Student: The target is an S-protein homolog from Erythranthe guttata: MASEKRKCIITPKYTIYVANSLPSDSPQLRLHCASKDDDLGFHNLTTGQIFKWDFCNSYIQNTLFFCHLWWGSKDRAFVVFSSKHRNECFSHSCYWEADPEGILFDGVYPPQILVKYYDWKNASGI

The starting nanobody is: DVQLQASGGGSVQAGGSLRLSCVASQNIETLLIMGWYRQVPGSQRERVALINKDRKYYAGSVEGRFTISRDNAKNSIYLQMNNLKPEDSAVYYCRALKNRIYWGQGTQVTVSS

Here is the predicted structure of the unmutated complex.
């Protein structure tokens, strides 16, 4: 269960942010994020809201979180954290932002320079 | 809550210049990142320029023509837009990140050929 006050004894604590940077006159962002052990449920974000959680990286380096995001007729599922690529989250923070042009990432919080990692896909097609 | 007030839009001929301003209701030194986005009706809003304490970002289509800047004393950011093209015509929106993302109301920029 994610918590901002969680203490990790052996391994680093990571914090994941998923922010809605979509226009307020467009559909709300719906998200579902989970790992093998934690299902964070479905959430609707209004424009500007940020969904965040923390967790301890596993001792055997096998933690994986993914999120599925929906924006009207578009969606995208992607890995938001993997122990294999944990060094991309330089400050033990992984910042993801849903923007009309796609899904953007910065490995620090507060973010400094956002880079597009993924495009939106059409939810109906495949 | 952070309120953002954008201004400085207007009409110019291609090749002209405009300067957009965005005034924040709070000390902008407490804001993590600010910037400008634009939207043509019927199209999606796109990033134009971002600024934080240390760095600036520009979309490739505006790099070399637009300059973003901060004035902490006036709680403002600016977008200097030079060598404007008809494709720069859009509503420009100011944006800030603090505990969440805040948007200002847009200011219309129209560039005629």
């Amino acid at each position: 269960m994610a918590s901002e006050k969680r203490k990790c004894i052996i391994t680093p604590k990571y914090t994941i942010y998923v922010a809605n940077s979509l226009p307020s006159d467009s559909p709300q962002l719906r998200l579902h994020c989970a790992s093998k052990d934690d299902d964070l449920g479905f959430h609707n974000l209004t424009t500007g809201q940020i969904f965040k959680w923390d967790f301890c990286n596993s001792y055997i380096q096998n933690t994986l979180f993914f999120c599925h995001l929906w924006w009207g007729s578009k969606d995208r599922a992607f890995v938001v954290f993997s122990s294999k690529h944990r060094n991309e989250c330089f400050s033990h923070s992984c910042y993801w932002e849903a923007d009309p042009e796609g899904i953007l990432f910065d490995g620090v919080y507060p973010p400094q320079i956002l880079v597009k990692y993924y495009d939106w896909k059409n939810a109906s097609g495949i | 809550d952070v309120q953002l007030q954008a201004s400085g839009g207007g009409s110019v001929q291609a090749g002209g210049s405009l300067r957009l301003s965005c005034v924040a209701s709070q000390n902008i030194e407490t804001l993590l990142i600010m910037g400008w986005y634009r939207q043509v009706p019927g199209s999606q809003r796109e990033r134009v320029a971002l600024i934080n304490k240390d760095r600036k970002y520009y979309a490739g289509s505006v790099e070399g023509r637009f300059t973003i800047s901060r004035d902490n004393a006036k709680n403002s950011i600016y977008l200097q837009m030079n060598n404007l093209k008809p494709e720069d015509s859009a509503v420009y929106y100011c944006r800030a990140l603090k505990n969440r993302i805040y948007w200002g109301q847009g200011t219309q920029v129209t560039v005629s050929s």

Tutor: All structures and binding outcomes here are computed predictions, with nothing measured experimentally.

Student: Numbering each chain sequentially, what does I33T in the binder's CDR1 do?

Tutor: It is predicted to be advantageous. I33 only grazes the target's P111 and Q112, whereas threonine hydrogen bonds to the P111 backbone. Its hydroxyl probably satisfies a carbonyl that isoleucine cannot. This becomes the working design.

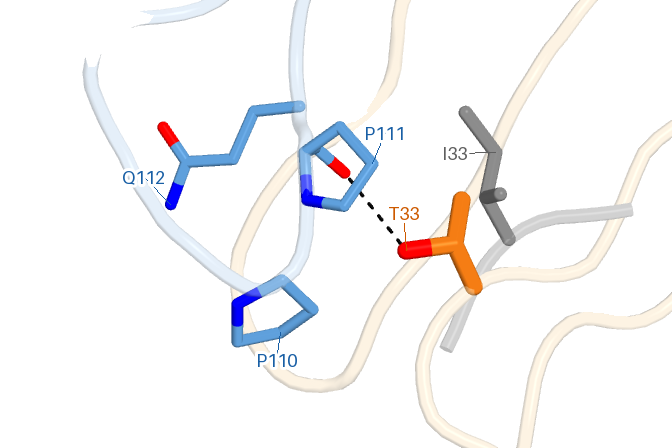
I33T beside target P110, P111 and Q112, with the old side chain gray, the new one orange and target residues blue. Here and below, any dashes link polar atoms that lie close in one sampled model; the description keeps to bonds found in a majority of the models.

Student: What about R100Y in CDR3?

Tutor: Predicted affinity decreases, so R100 stays. Tyrosine keeps arginine's hydrogen bond to the target's T47 backbone and its packing on G48, and also reaches Q49. Binder K98 even gains a backbone hydrogen bond to target Y109. These contacts don't explain the decline.

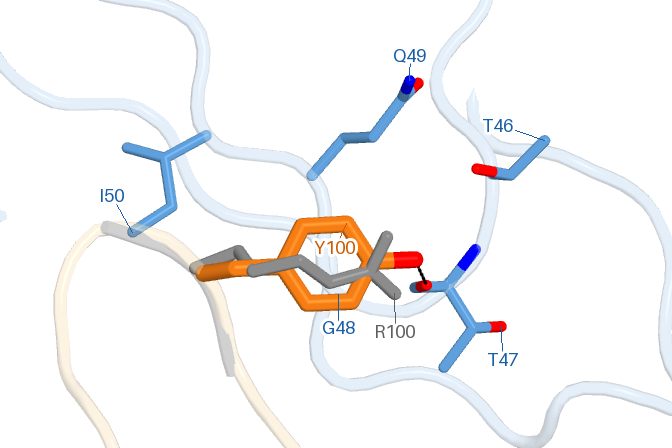
R100Y with target residues T46 through I50.

Student: And T33G+N99D?

Tutor: That candidate is a far poorer predicted binder and is dropped. Glycine gives up the hydrogen bond to target P111, while CDR3 position 99 only brushes target I50 with either side chain. The lost bond is the likelier cause, though the swaps come together.

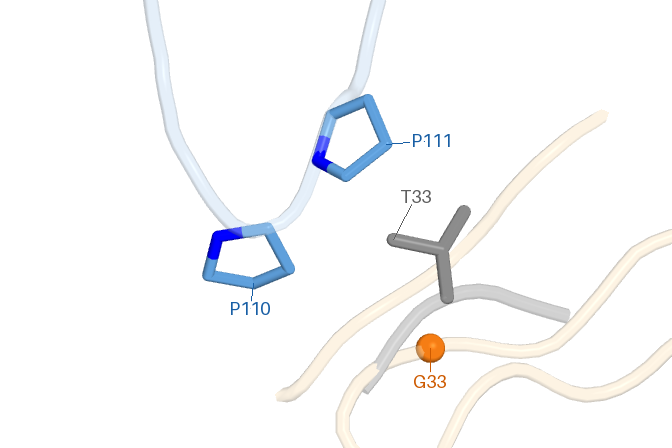
T33G near target P110 and P111.

Student: How does R55K+Y57D in CDR2 fare?

Tutor: The pair is predicted to stabilize the complex and joins the working design. R55 hardly reaches the target's Q112, but K55 rests against both Q112 and I113. D57 meets I113 as tyrosine did, and binder L50 now contacts target L114. Smaller side chains may let this region settle closer, but neither swap can claim sole credit.

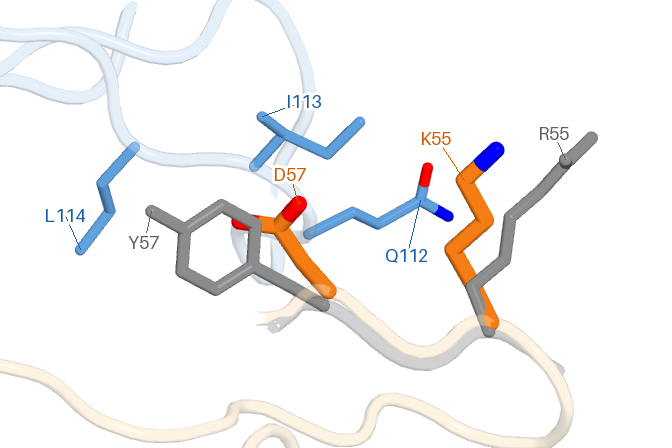
R55K+Y57D alongside target Q112, I113 and L114.

Student: Then N52S+D57R, also in CDR2?

Tutor: It is predicted to be damaging, and neither swap is kept. Serine still lies against target Q112 but lacks asparagine's hydrogen bonds to the P110 and P111 backbone. Arginine maintains the I113 contact, yet binder L50 parts from target L114. Either loss could matter.

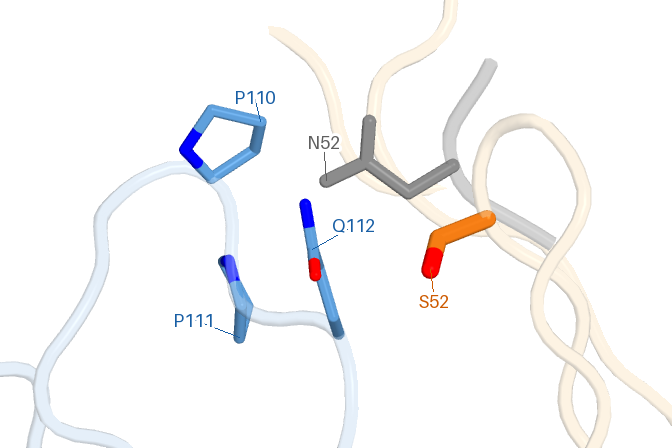
N52S next to target P110, P111 and Q112.

Student: Suppose the candidate is K55R+D57R?

Tutor: Predicted affinity falls, so K55 and D57 remain. R55 touches target Q112 without lysine's additional contact with I113. R57 still meets I113, but binder L50 again loses target L114. Two bulky, positive side chains may fit this stretch less well.

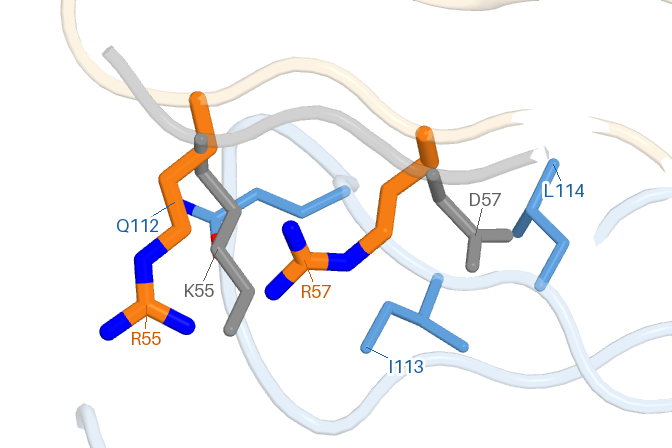
K55R+D57R with target Q112, I113 and L114.

Student: What happens with N52S alone?

Tutor: It is predicted to be tolerated, with essentially no change, and the working design keeps N52. Serine loses both backbone hydrogen bonds and only skims target P111 and Q112. Those bonds therefore seem dispensable, which points to D57R as the likelier liability in N52S+D57R.

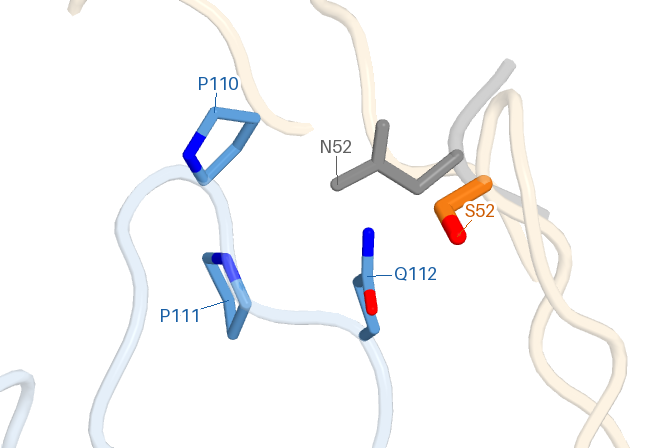
N52S by target P110, P111 and Q112.

Student: What do you make of T33L+D57Y?

Tutor: The combination is predicted to destabilize the complex and is set aside. Leucine cannot make threonine's hydrogen bond and only grazes target P111 and Q112. Tyrosine preserves the I113 contact, but binder L50 and L97 lose their packing on target L114 and Y109, respectively. Added bulk may hold the surfaces apart.

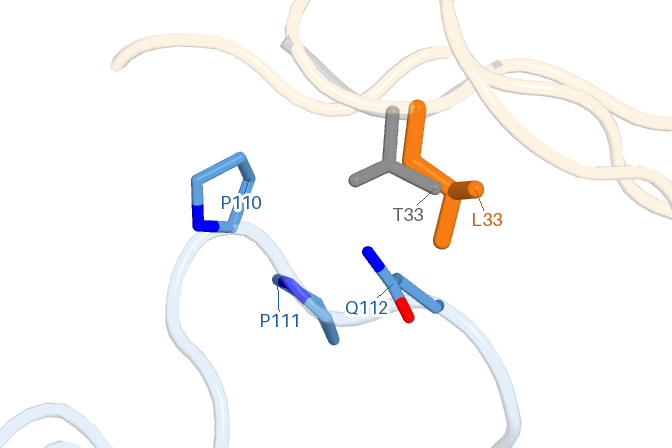
T33L facing target P110, P111 and Q112.

Student: Back in CDR3, how about R95T+I101Y?

Tutor: Predicted affinity drops sharply, so both are rejected. In the working design, binder R95 hydrogen bonds to target S21 and forms a salt bridge with E97. Binder I101 sits against S21 and G48, sharing a backbone hydrogen bond with G48. The candidate has no reliable pose, but threonine cannot supply the charge, and tyrosine may crowd its site.

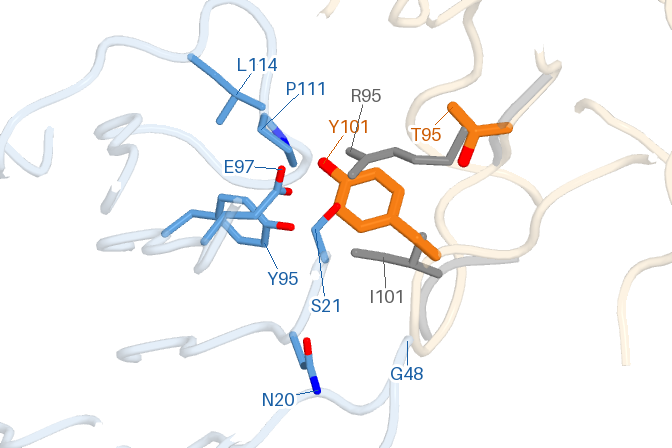
R95T+I101Y laid onto the earlier design's pose, with target residues including S21, G48 and E97.

Student: And K55H+I101H?

Tutor: This is predicted to be highly damaging and isn't adopted. Its placement is too uncertain to assign contacts. Histidine rings may be poor substitutes for lysine's flexible chain along target Q112 and I113, or for isoleucine's nonpolar branch against S21 and G48. Their effects can't be separated.

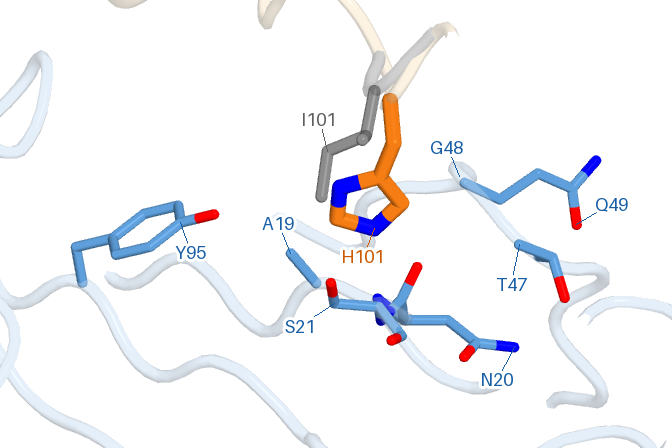
I101H overlaid on the earlier design's pose, with target residues including S21, G48 and Q49.

Student: What does T33R do by itself?

Tutor: It makes a much poorer predicted binder, with no dependable pose, so T33 stays. Arginine can donate hydrogen bonds, but is probably too long to replace threonine's close approach to the target's P111 backbone. Polarity alone seems insufficient here.

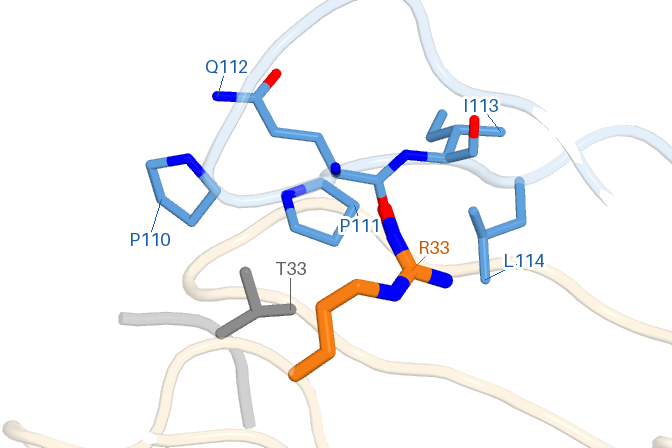
T33R with target residues P110 through L114.

Student: How does L32V+R95Y turn out?

Tutor: It is predicted to destabilize the complex severely and is discarded. Binder L32, in CDR1, normally rests on target Y109 and P110, which the shorter valine might not reach. Tyrosine cannot replace arginine's salt bridge with target E97. Without a trustworthy pose, both explanations remain inferences.

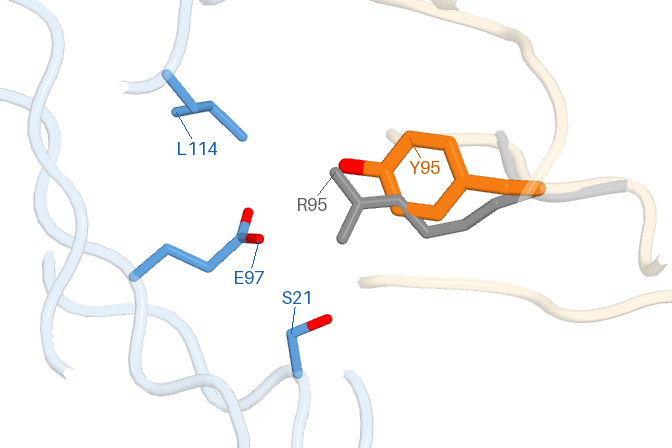
R95Y placed on the earlier design's pose, near target S21, E97 and L114.

Student: What about K53G+N99D?

Tutor: Predicted affinity increases, and both swaps enter the working design. The contacts don't show why: CDR2 position 53 has no lasting target contact before or after, and position 99 still only brushes target I50. Loop flexibility or reduced positive charge might contribute. N99D's presence here also strengthens the suspicion that glycine was the problem in T33G+N99D.

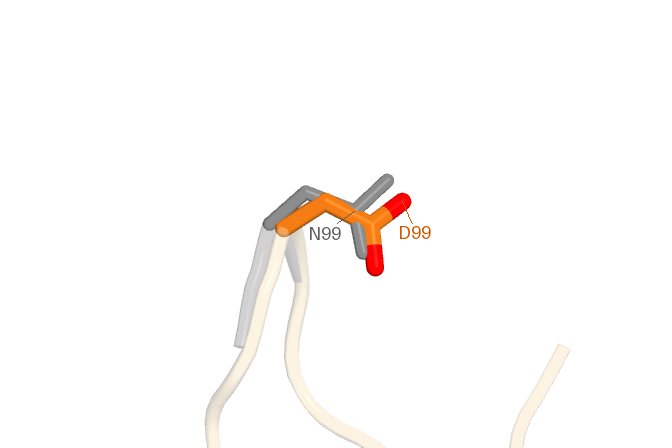
N99D, with no target residue close enough to be drawn.

Student: And if we consider N52M+L97F?

Tutor: That is a far poorer predicted binder, lacking a credible pose, and we keep N52 and L97. Methionine gives up hydrogen bonds to the target's P110 and P111 backbone, but so did the tolerated serine. Crowding is more plausible, from methionine or from phenylalanine where binder L97 fits against target Y109 and P111.

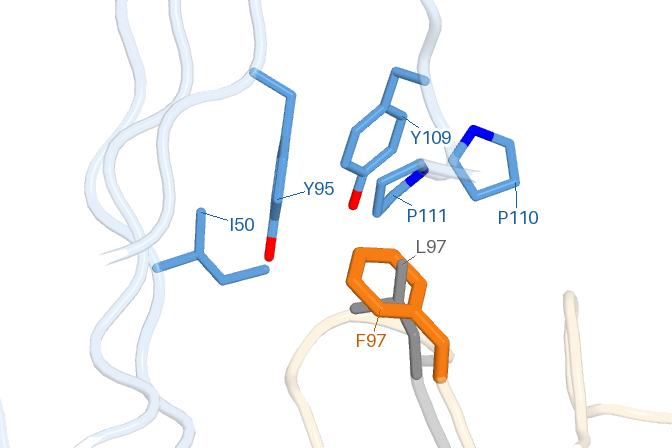
L97F among target residues including Y109, P110 and P111.

Student: How does R95H compare?

Tutor: Predicted affinity decreases greatly and no pose is reliable, so arginine stays. Histidine is shorter and mostly uncharged, making it unlikely to sustain both the hydrogen bond to target S21 and the salt bridge with E97. This lone swap shows that the predictions depend heavily on binder position 95.

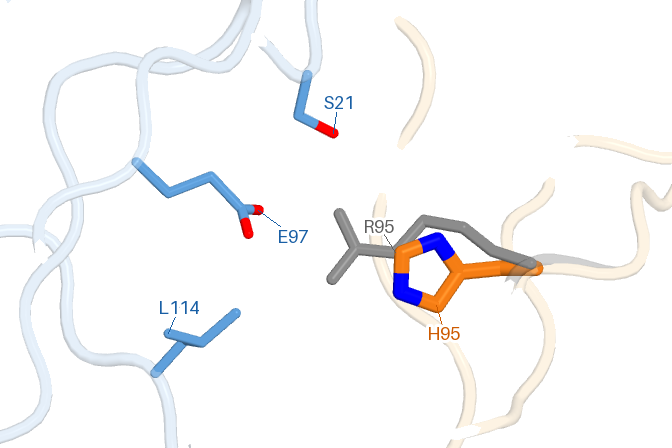
R95H superimposed on the earlier design's pose, with target S21, E97 and L114.

Student: What is the outcome for T33I+K98L?

Tutor: It is predicted to be very damaging and isn't kept. Isoleucine removes the hydroxyl with which binder T33 bonds to target P111 while nestling against it. K98, in CDR3, only skims target Y109. The candidate's pose is uncertain, and since the starting design carried I33 yet had a defined interface, K98L may share the blame.

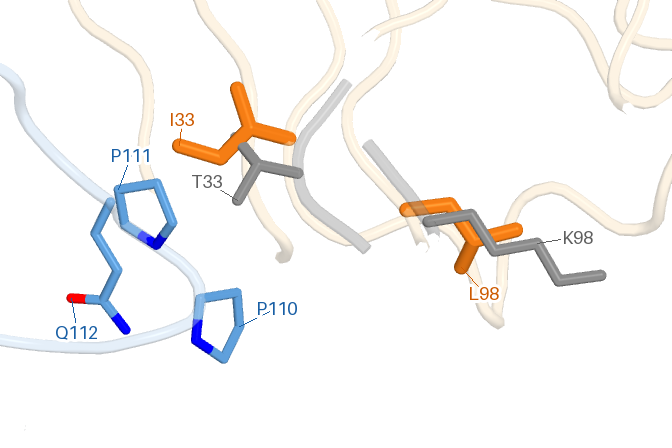
T33I+K98L with target P110, P111 and Q112.

Student: Which design comes out best overall?

Tutor: The one carrying I33T+K53G+R55K+Y57D+N99D. It is a far better predicted binder than the start, with a confidently modelled interface.

Its sequence is: DVQLQASGGGSVQAGGSLRLSCVASQNIETLLTMGWYRQVPGSQRERVALINGDKKDYAGSVEGRFTISRDNAKNSIYLQMNNLKPEDSAVYYCRALKDRIYWGQGTQVTVSS

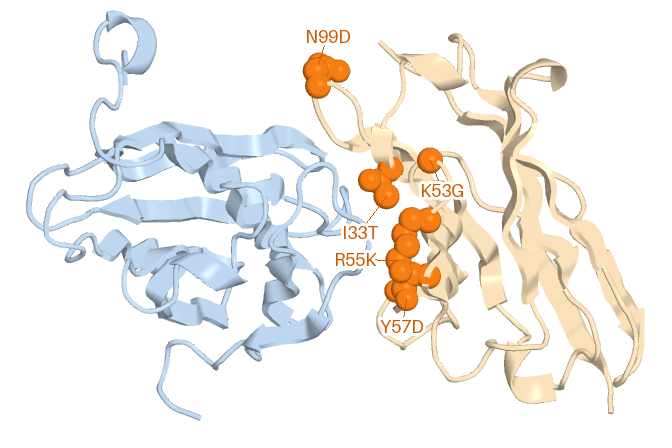
The whole final complex, with the target pale blue, the binder pale orange and side chains that differ from the start as orange spheres.

Student: So what does this target want from a binder?

Tutor: The predictions favor a close fit along its Y109 to L114 loop. That means small, hydroxyl-bearing binder T33 at the P111 backbone, with aliphatic L32 and L97 against Y109 and the prolines. Binder K55 and D57 are favored as a pair beside Q112 and I113, with binder L50 reaching L114. Position 52 accepts asparagine or serine, and G53 with D99 helps for unclear reasons.

They also favor a long, positive side chain at binder position 95, where arginine engages target S21 and E97, with binder R100 and I101 lying along target G48. In the framework, Q44 contacts target P100 and R47 forms a salt bridge with target E101, though neither is varied.

The predictions argue against replacing binder R95, putting glycine or larger residues at 33, or using tyrosine at 100. Added bulk at 52, 55, 57, 97 and 101 also looks unfavorable, although that evidence comes only from paired swaps.